The Imm53 family immunity protein from Pectobacterium presents a mixed chemical problem: a stretch of strands and loops where aromatic and aliphatic side chains lie among lysines and acidic residues. A binder has to cover the nonpolar groups while accommodating charges of both signs.

Target sequence: MNNEILLYLQSWYLSKCNGEWEHHHGIDISTIDNPGWKVVLTGENGRRSIEMNNDLDESDWVVIKANDGEFKAYGDPEKLNFIFEKLKEWLD

The starting binder is a 125-residue nanobody: QVQLVESGGGLVQAGGSLRLACIASGRLAGRIGMAWFRQAPGKEREFVAAIDWTGSITYYGESVKGRFTISRDNAKNTVYLQMNRLKPEDTAVYFCAASLDRADELLYESVYIFWGQGTQVTVSS

A model of the two together, with the target as the first chain:
Amino acid sequence: MNNEILLYLQSWYLSKCNGEWEHHHGIDISTIDNPGWKVVLTGENGRRSIEMNNDLDESDWVVIKANDGEFKAYGDPEKLNFIFEKLKEWLD
Amino acid sequence: QVQLVESGGGLVQAGGSLRLACIASGRLAGRIGMAWFRQAPGKEREFVAAIDWTGSITYYGESVKGRFTISRDNAKNTVYLQMNRLKPEDTAVYFCAASLDRADELLYESVYIFWGQGTQVTVSS
Repeated sequence: MNNEILLYLQSWYLSKCNGEWEHHHGIDISTIDNPGWKVVLTGENGRRSIEMNNDLDESDWVVIKANDGEFKAYGDPEKLNFIFEKLKEWLD
Repeated sequence: QVQLVESGGGLVQAGGSLRLACIASGRLAGRIGMAWFRQAPGKEREFVAAIDWTGSITYYGESVKGRFTISRDNAKNTVYLQMNRLKPEDTAVYFCAASLDRADELLYESVYIFWGQGTQVTVSS
């Protein structure tokens, strides 16, 4: 895992915390049984929409649906870093 | 890309039966959990039933439990909703939806990221 992305997300999270926001929003990272990864971030606003549906084969796939306030992504077991890079792009 | 097409809607007398089908296409069609939602005019969208990608785990909304049965045929990437003992209150547009989330999350609308266009079901008294 690239430490720069982890530090970026840590700094982002700290910047959002204000005593109220963090009770309703944040980042959830979990595994799914297809198998793969799920990454969801809520509590933003005004972001560009991203829609990505790359399903090159059954072992090489990623789906990203992000709107102005929510980033939601699913990917195969090897896609976690790729998803985090797209999340950083969405937050930039 | 996953695409969902519903069929089987129509007009039916109260007490009758109808079977809806949702055909999934795309490379991930065999790896998705699928659900039916419905929306009557002027009402919020309501969860009806869901089935995981293996077909082993199902969920039902309280208003349809015992009357509706969800099933799937993975050879055809098709999910069915068998609707028995229909009531006028079942009148709605029925939407097929799909999720890549875990089986135990499938009763929550927020996990569904692919949606069909909907099919009308009308139950006359």

All structures and binding outcomes here are in silico predictions, based on a model's assessment of the interface. Numbering runs sequentially along each chain, without an antibody scheme. Changes are always in the binder, and each variant is compared with the baseline, the best design so far.

Ser110Glu with Phe114Ile, both in CDR3, is predicted to boost binding. Glu110 keeps the backbone hydrogen bond to target Lys72. Phe114 rests against target Val63 and Lys65, whereas Ile114 only grazes Val63. Binder Val2 and Leu28 gain backbone bonds to target Asn53 and Asp55, so the benefit may be indirect. Both changes enter the baseline.

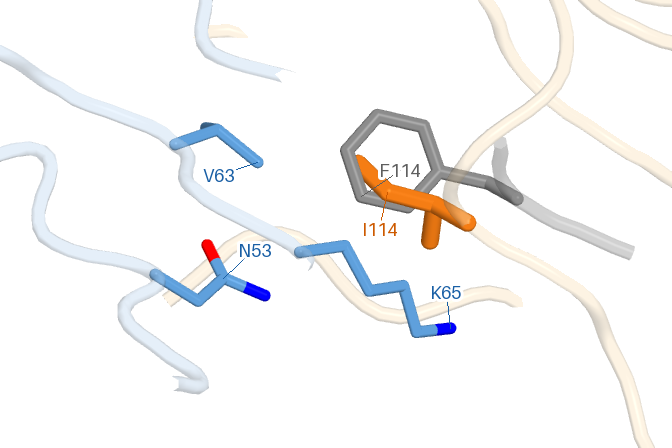
Phe114Ile beside target Asn53, Val63 and Lys65, with the old side chain gray, the new one orange and target residues blue. Dashes in these pictures mark polar contacts in a single prediction; the description keeps to bonds found in a majority of the models.

Gly26Phe with Val111Phe is disfavored by the calculation. In CDR1, Phe26 loses glycine's faint touch on target Asp55, and neighboring Arg27 lets go of that aspartate. In CDR3, Phe111 merely brushes target Lys38 instead of Tyr74. Neither ring finds a surface to cover.

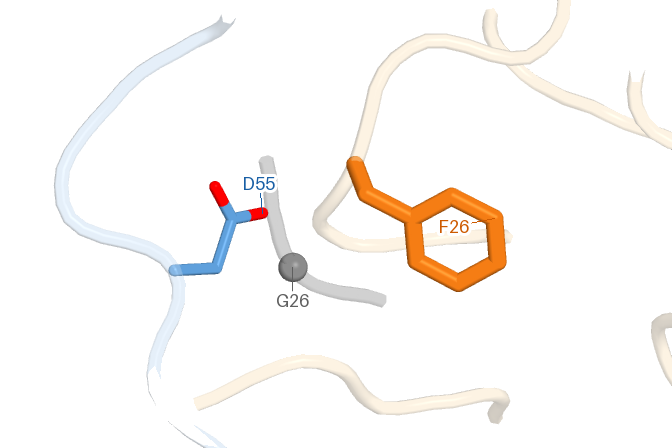
Gly26Phe near target Asp55.

Arg27Ala with Ile114Val leaves predicted binding about level, and the baseline stands. Ala27 gives up arginine's hydrogen bonds to target Asp55 and Leu56 but lies against Leu56 and Asp57, while Val114 slips off target Val63. A positive charge at 27 seems dispensable despite the acidic surroundings.

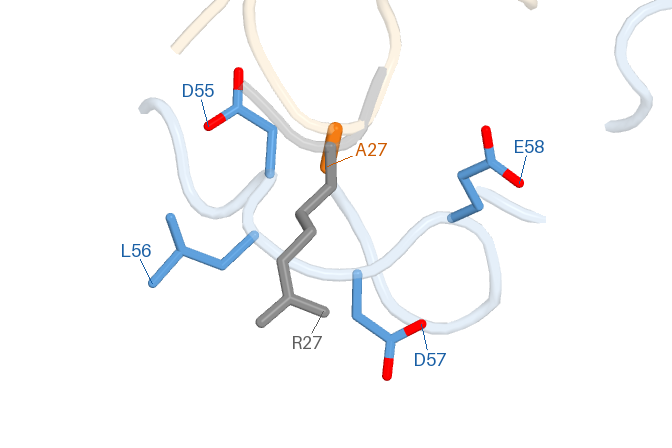
Arg27Ala with target Asp55, Leu56, Asp57 and Glu58.

Gly26Phe with Leu100Ile is predicted to diminish binding sharply. In CDR3, Ile100 retains leucine's contacts with target Trp61, Val63 and Tyr74 and adds Asn34. Phe26 again finds no partner, and the binder's N-terminus loses hydrogen bonds to target Asn53 and Asp55. The drop exceeds that of the earlier Phe26 variant, hinting that branching near the backbone suits position 100 poorly.

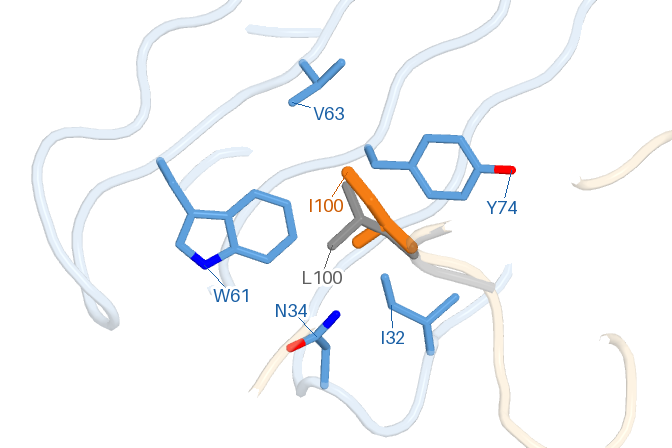
Leu100Ile among target Asn34, Trp61, Val63 and Tyr74.

The calculation disfavors Leu28Tyr with Arg31Gly, both in CDR1. Tyr28 leaves target Trp61 for Asn53 and Val63. Gly31 forfeits arginine's salt bridge to target Glu58 and its hydrogen bonds to Asn34. Binder Ala29 picks up Asp55, Asp57 and Trp61 on the target, apparently without making up the loss.

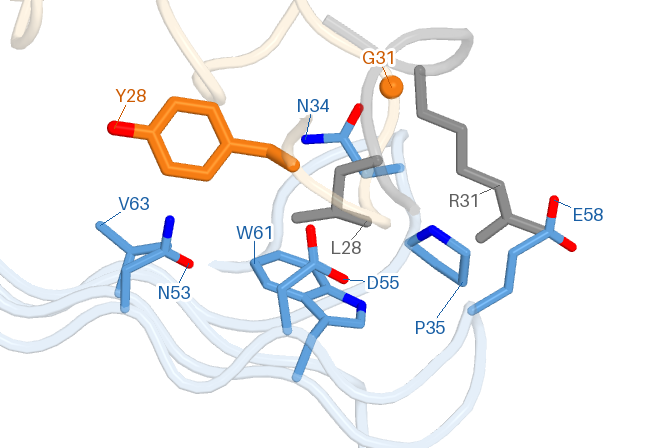
Leu28Tyr and Arg31Gly with target Asn34, Asn53, Asp55, Glu58, Trp61 and Val63.

Arg27Glu with Leu100Glu is strongly disfavored, and the model cannot place the binder reliably. In the baseline, position 27 faces target Asp55 and Asp57, and position 100 covers target Trp61, Val63 and Tyr74. Charge repulsion at the first and burial of a carboxylate at the second are both plausible causes.

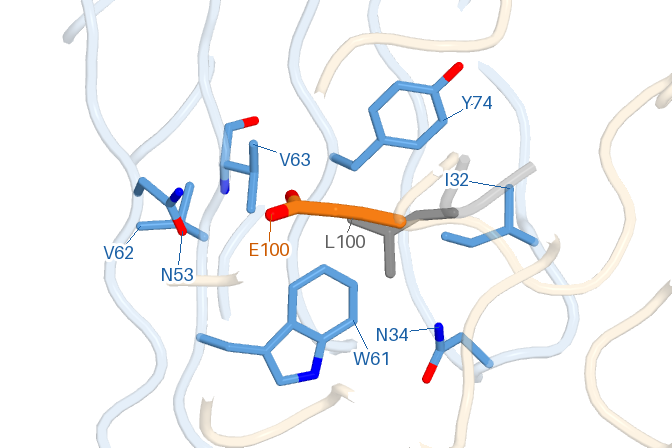
Leu100Glu, overlaid on the baseline pose, near target Trp61, Val63 and Tyr74.

Arg102Asn with Val111Leu, in CDR3, is predicted to diminish binding. Asn102 stays against target Ile32 and Asp33, but its hydrogen bond goes to the backbone of Asp33 rather than Thr31. Leu111 only skims target Lys38, Lys72 and Tyr74. Removing a positive charge beside Asp33 may contribute.

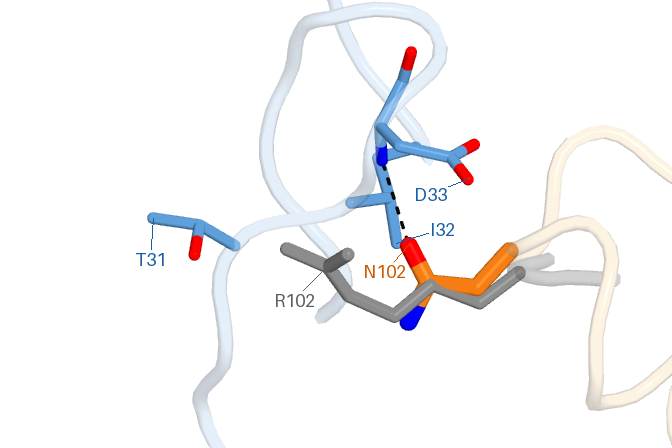
Arg102Asn beside target Thr31, Ile32 and Asp33.

Gly26Leu with Arg27Lys is disfavored. Leu26, like glycine, hardly reaches target Asp55. Lys27 holds Asp55 but loses arginine's contact with Asp57 and its bond to the Leu56 backbone, and hydrogen bonds from the binder's N-terminus disappear. Conserving the charge is not enough in this pair.

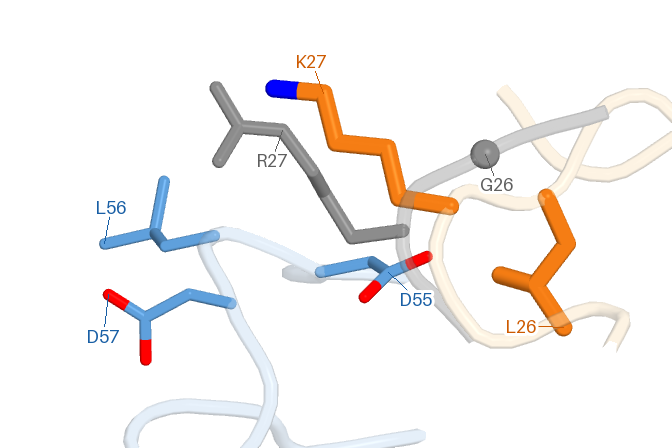
Gly26Leu and Arg27Lys with target Asp55, Leu56 and Asp57.

For Gly26Asp with Asp101Ser, the prediction is diminished binding. Asp26 makes only glancing contact with target Asn53. In CDR3, Asp101 forms a salt bridge with target Lys38 and a hydrogen bond with Tyr74; Ser101 manages just a hydrogen bond to Lys38. Binder Glu105 pairs with that lysine instead, seemingly an incomplete substitute.

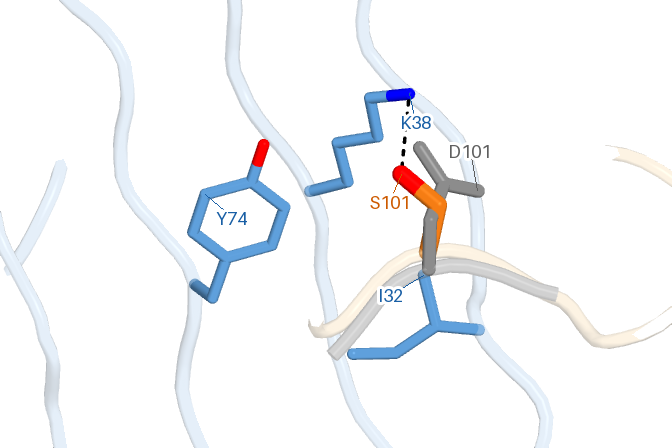
Asp101Ser near target Ile32, Lys38 and Tyr74.

Arg31Asn with Asp101Val is predicted to diminish binding severely, and no trustworthy complex emerges. The changes remove the charged partners of target Glu58 and Lys38 together, which suggests that these salt bridges help locate the binder.

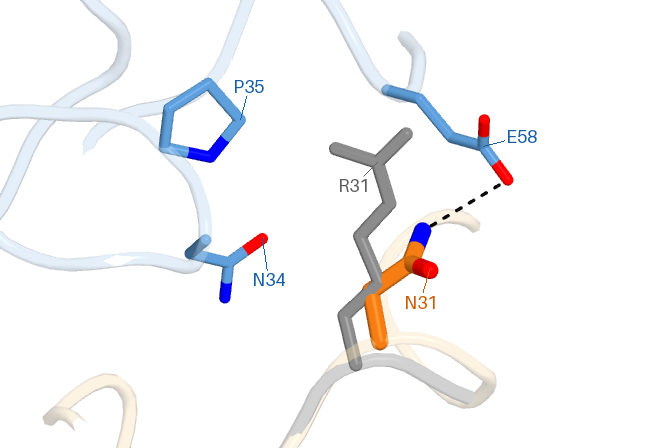
Arg31Asn near target Asn34, Pro35 and Glu58.

Leu100Phe with Ile114Ser is disfavored by the calculation. Phe100 meets the same target residues as leucine, Trp61, Val63 and Tyr74, while Ser114 has no stable partner. Binder Val2 and Arg27 lose backbone bonds to the target, so the ring's bulk or the lost nonpolar group at 114 may shift the fit.

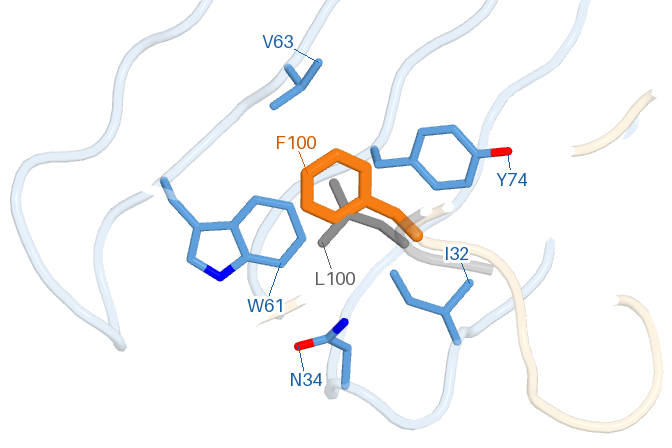
Leu100Phe against target Trp61, Val63 and Tyr74.

Thr54Ser with Ile113Leu is predicted to boost binding. Position 54, in CDR2, has no lasting target contact before or after. In CDR3, Leu113 gives up a backbone bond to target Lys65 but now rests against that residue as well as Val63, Lys72 and Tyr74. Leucine may better fit a surface partly formed by the lysines' hydrocarbon stems. The baseline takes both changes.

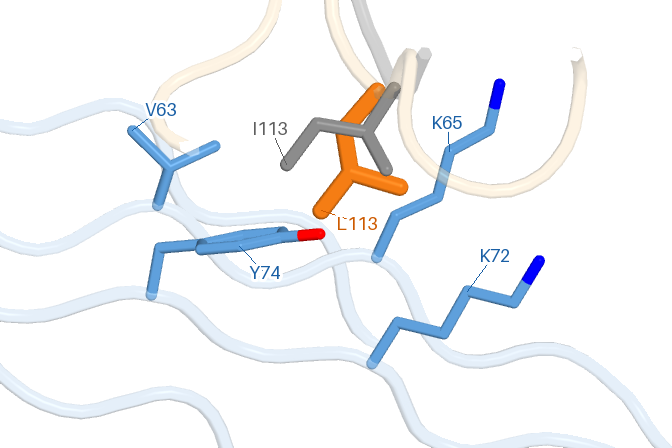
Ile113Leu among target Val63, Lys65, Lys72 and Tyr74.

The calculation heavily disfavors Leu28Tyr with Asp101Tyr and yields no dependable binding geometry. Tyr28 replaces a leucine seated on target Trp61, and Tyr101 cannot form a salt bridge with target Lys38. Crowding and the missing charge could each be responsible.

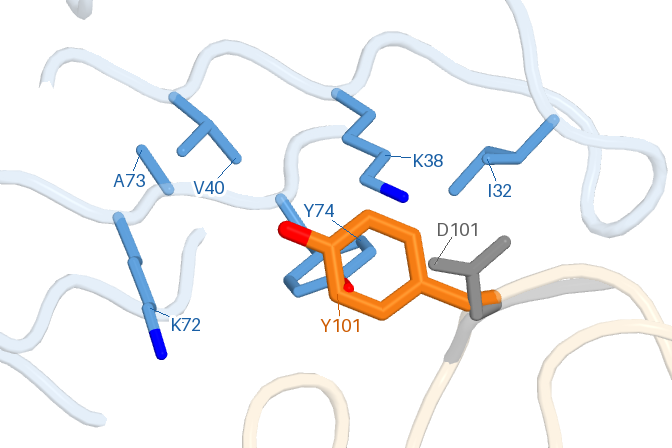
Asp101Tyr, overlaid on the baseline pose, near target Lys38, Lys72 and Tyr74.

Leu100Val with Arg102His is predicted to diminish binding greatly. The shorter Val100 keeps target Trp61 and Tyr74 but no longer reaches Val63. His102 bonds to target Asp33 while abandoning Thr31 and Ile32. Both positions appear to need their reach, though their costs cannot be separated.

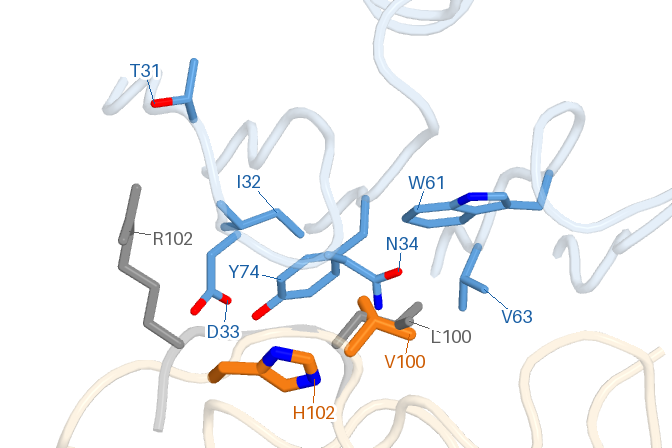
Leu100Val and Arg102His with target Thr31, Ile32, Asp33, Trp61, Val63 and Tyr74.

Arg27Asn with Ile57Thr is favored by the calculation. Asn27 preserves arginine's contacts with target Asp55, Leu56 and Asp57 and adds a hydrogen bond to the Asp55 backbone. A short amide seems well matched to this exposed stretch of main chain. Binder position 57, in CDR2, stays clear of the target. Both changes are carried forward.

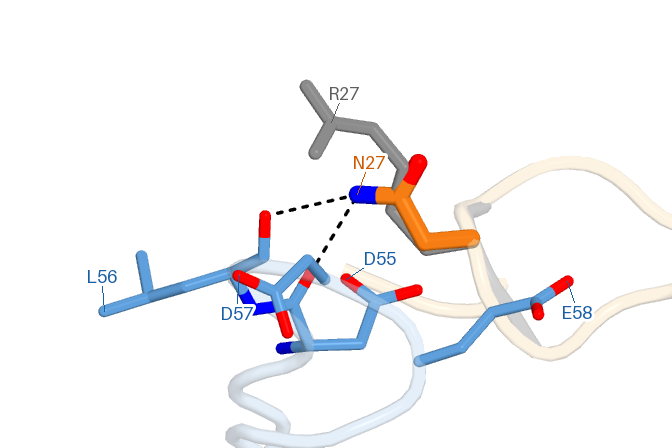
Arg27Asn along target Asp55, Leu56, Asp57 and Glu58.

Ala103Pro with Asp104Ser makes little difference to predicted binding and is not kept. Neither original CDR3 residue engages the target consistently; Pro103 just brushes target Asp33, and Ser104 remains free. This part of the loop appears tolerant.

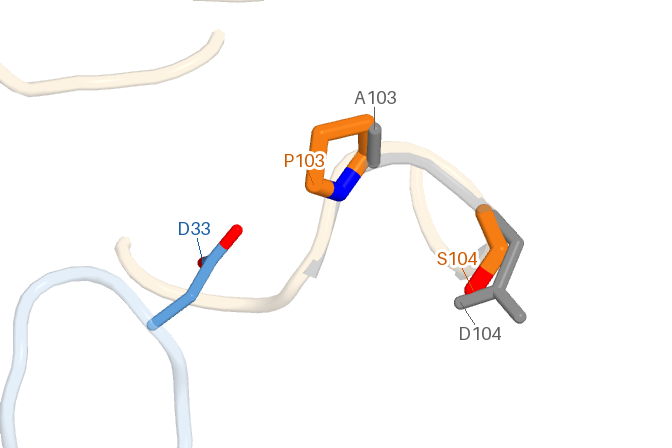
Ala103Pro and Asp104Ser near target Asp33.

Asn27Arg with Leu113Ile is strongly disfavored. Arg27 lacks asparagine's bonds to the backbone of target Asp55 and Leu56, and Ile113 draws away from target Lys65 and Lys72. Because the CDR2 changes remain in place, this reversal points to Asn27, Leu113 or both as the source of the earlier gains.

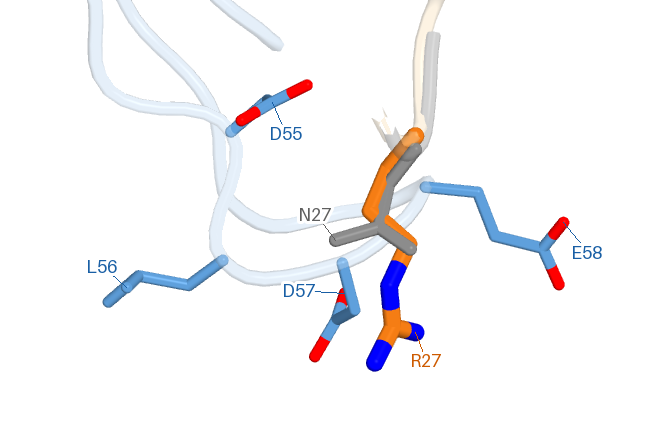
Asn27Arg with target Asp55, Leu56, Asp57 and Glu58.

The best design overall carries Arg27Asn, Thr54Ser, Ile57Thr, Ser110Glu, Ile113Leu and Phe114Ile. Its interface is modelled with confidence, and it is predicted to bind far better than the start.

Final sequence: QVQLVESGGGLVQAGGSLRLACIASGNLAGRIGMAWFRQAPGKEREFVAAIDWSGSTTYYGESVKGRFTISRDNAKNTVYLQMNRLKPEDTAVYFCAASLDRADELLYEEVYLIWGQGTQVTVSS

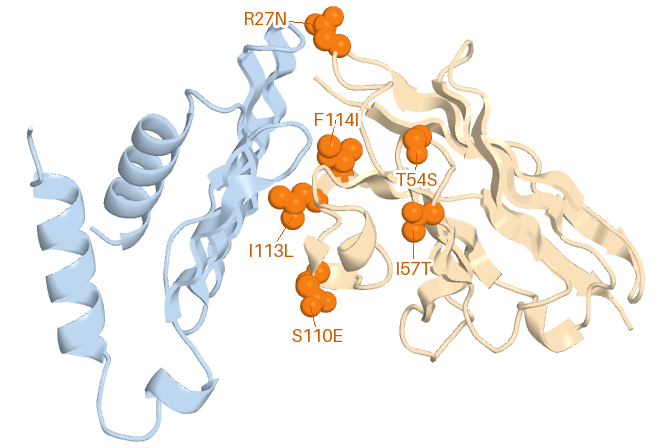
The final complex, with the target pale blue, the binder pale orange and side chains that differ from the start as orange spheres.

Since every variant pairs its changes, preferences at single positions remain inferences. The predictions favor binder leucines on the target's nonpolar surface: Leu100 over Trp61, Val63 and Tyr74, Leu113 across Val63, Tyr74, Lys65 and Lys72, and Leu28 on Trp61. Around these they favor complementary polar groups, with binder Asp101 paired to target Lys38, Arg31 to target Glu58, and Arg102 reaching target Thr31 through Asp33. Along target Asn53 to Asp57, they favor backbone hydrogen bonding by the binder's N-terminus and CDR1, with a compact amide at 27.

The calculation disfavors variants that replace binder Gly26, enlarge Val111, put tyrosine at 28, remove the charge at 31, 101 or 102, or exchange Leu100 for a beta-branched, aromatic or acidic residue. On this target, the predictions favor well-fitted aliphatic side chains flanked by matched charges over added bulk.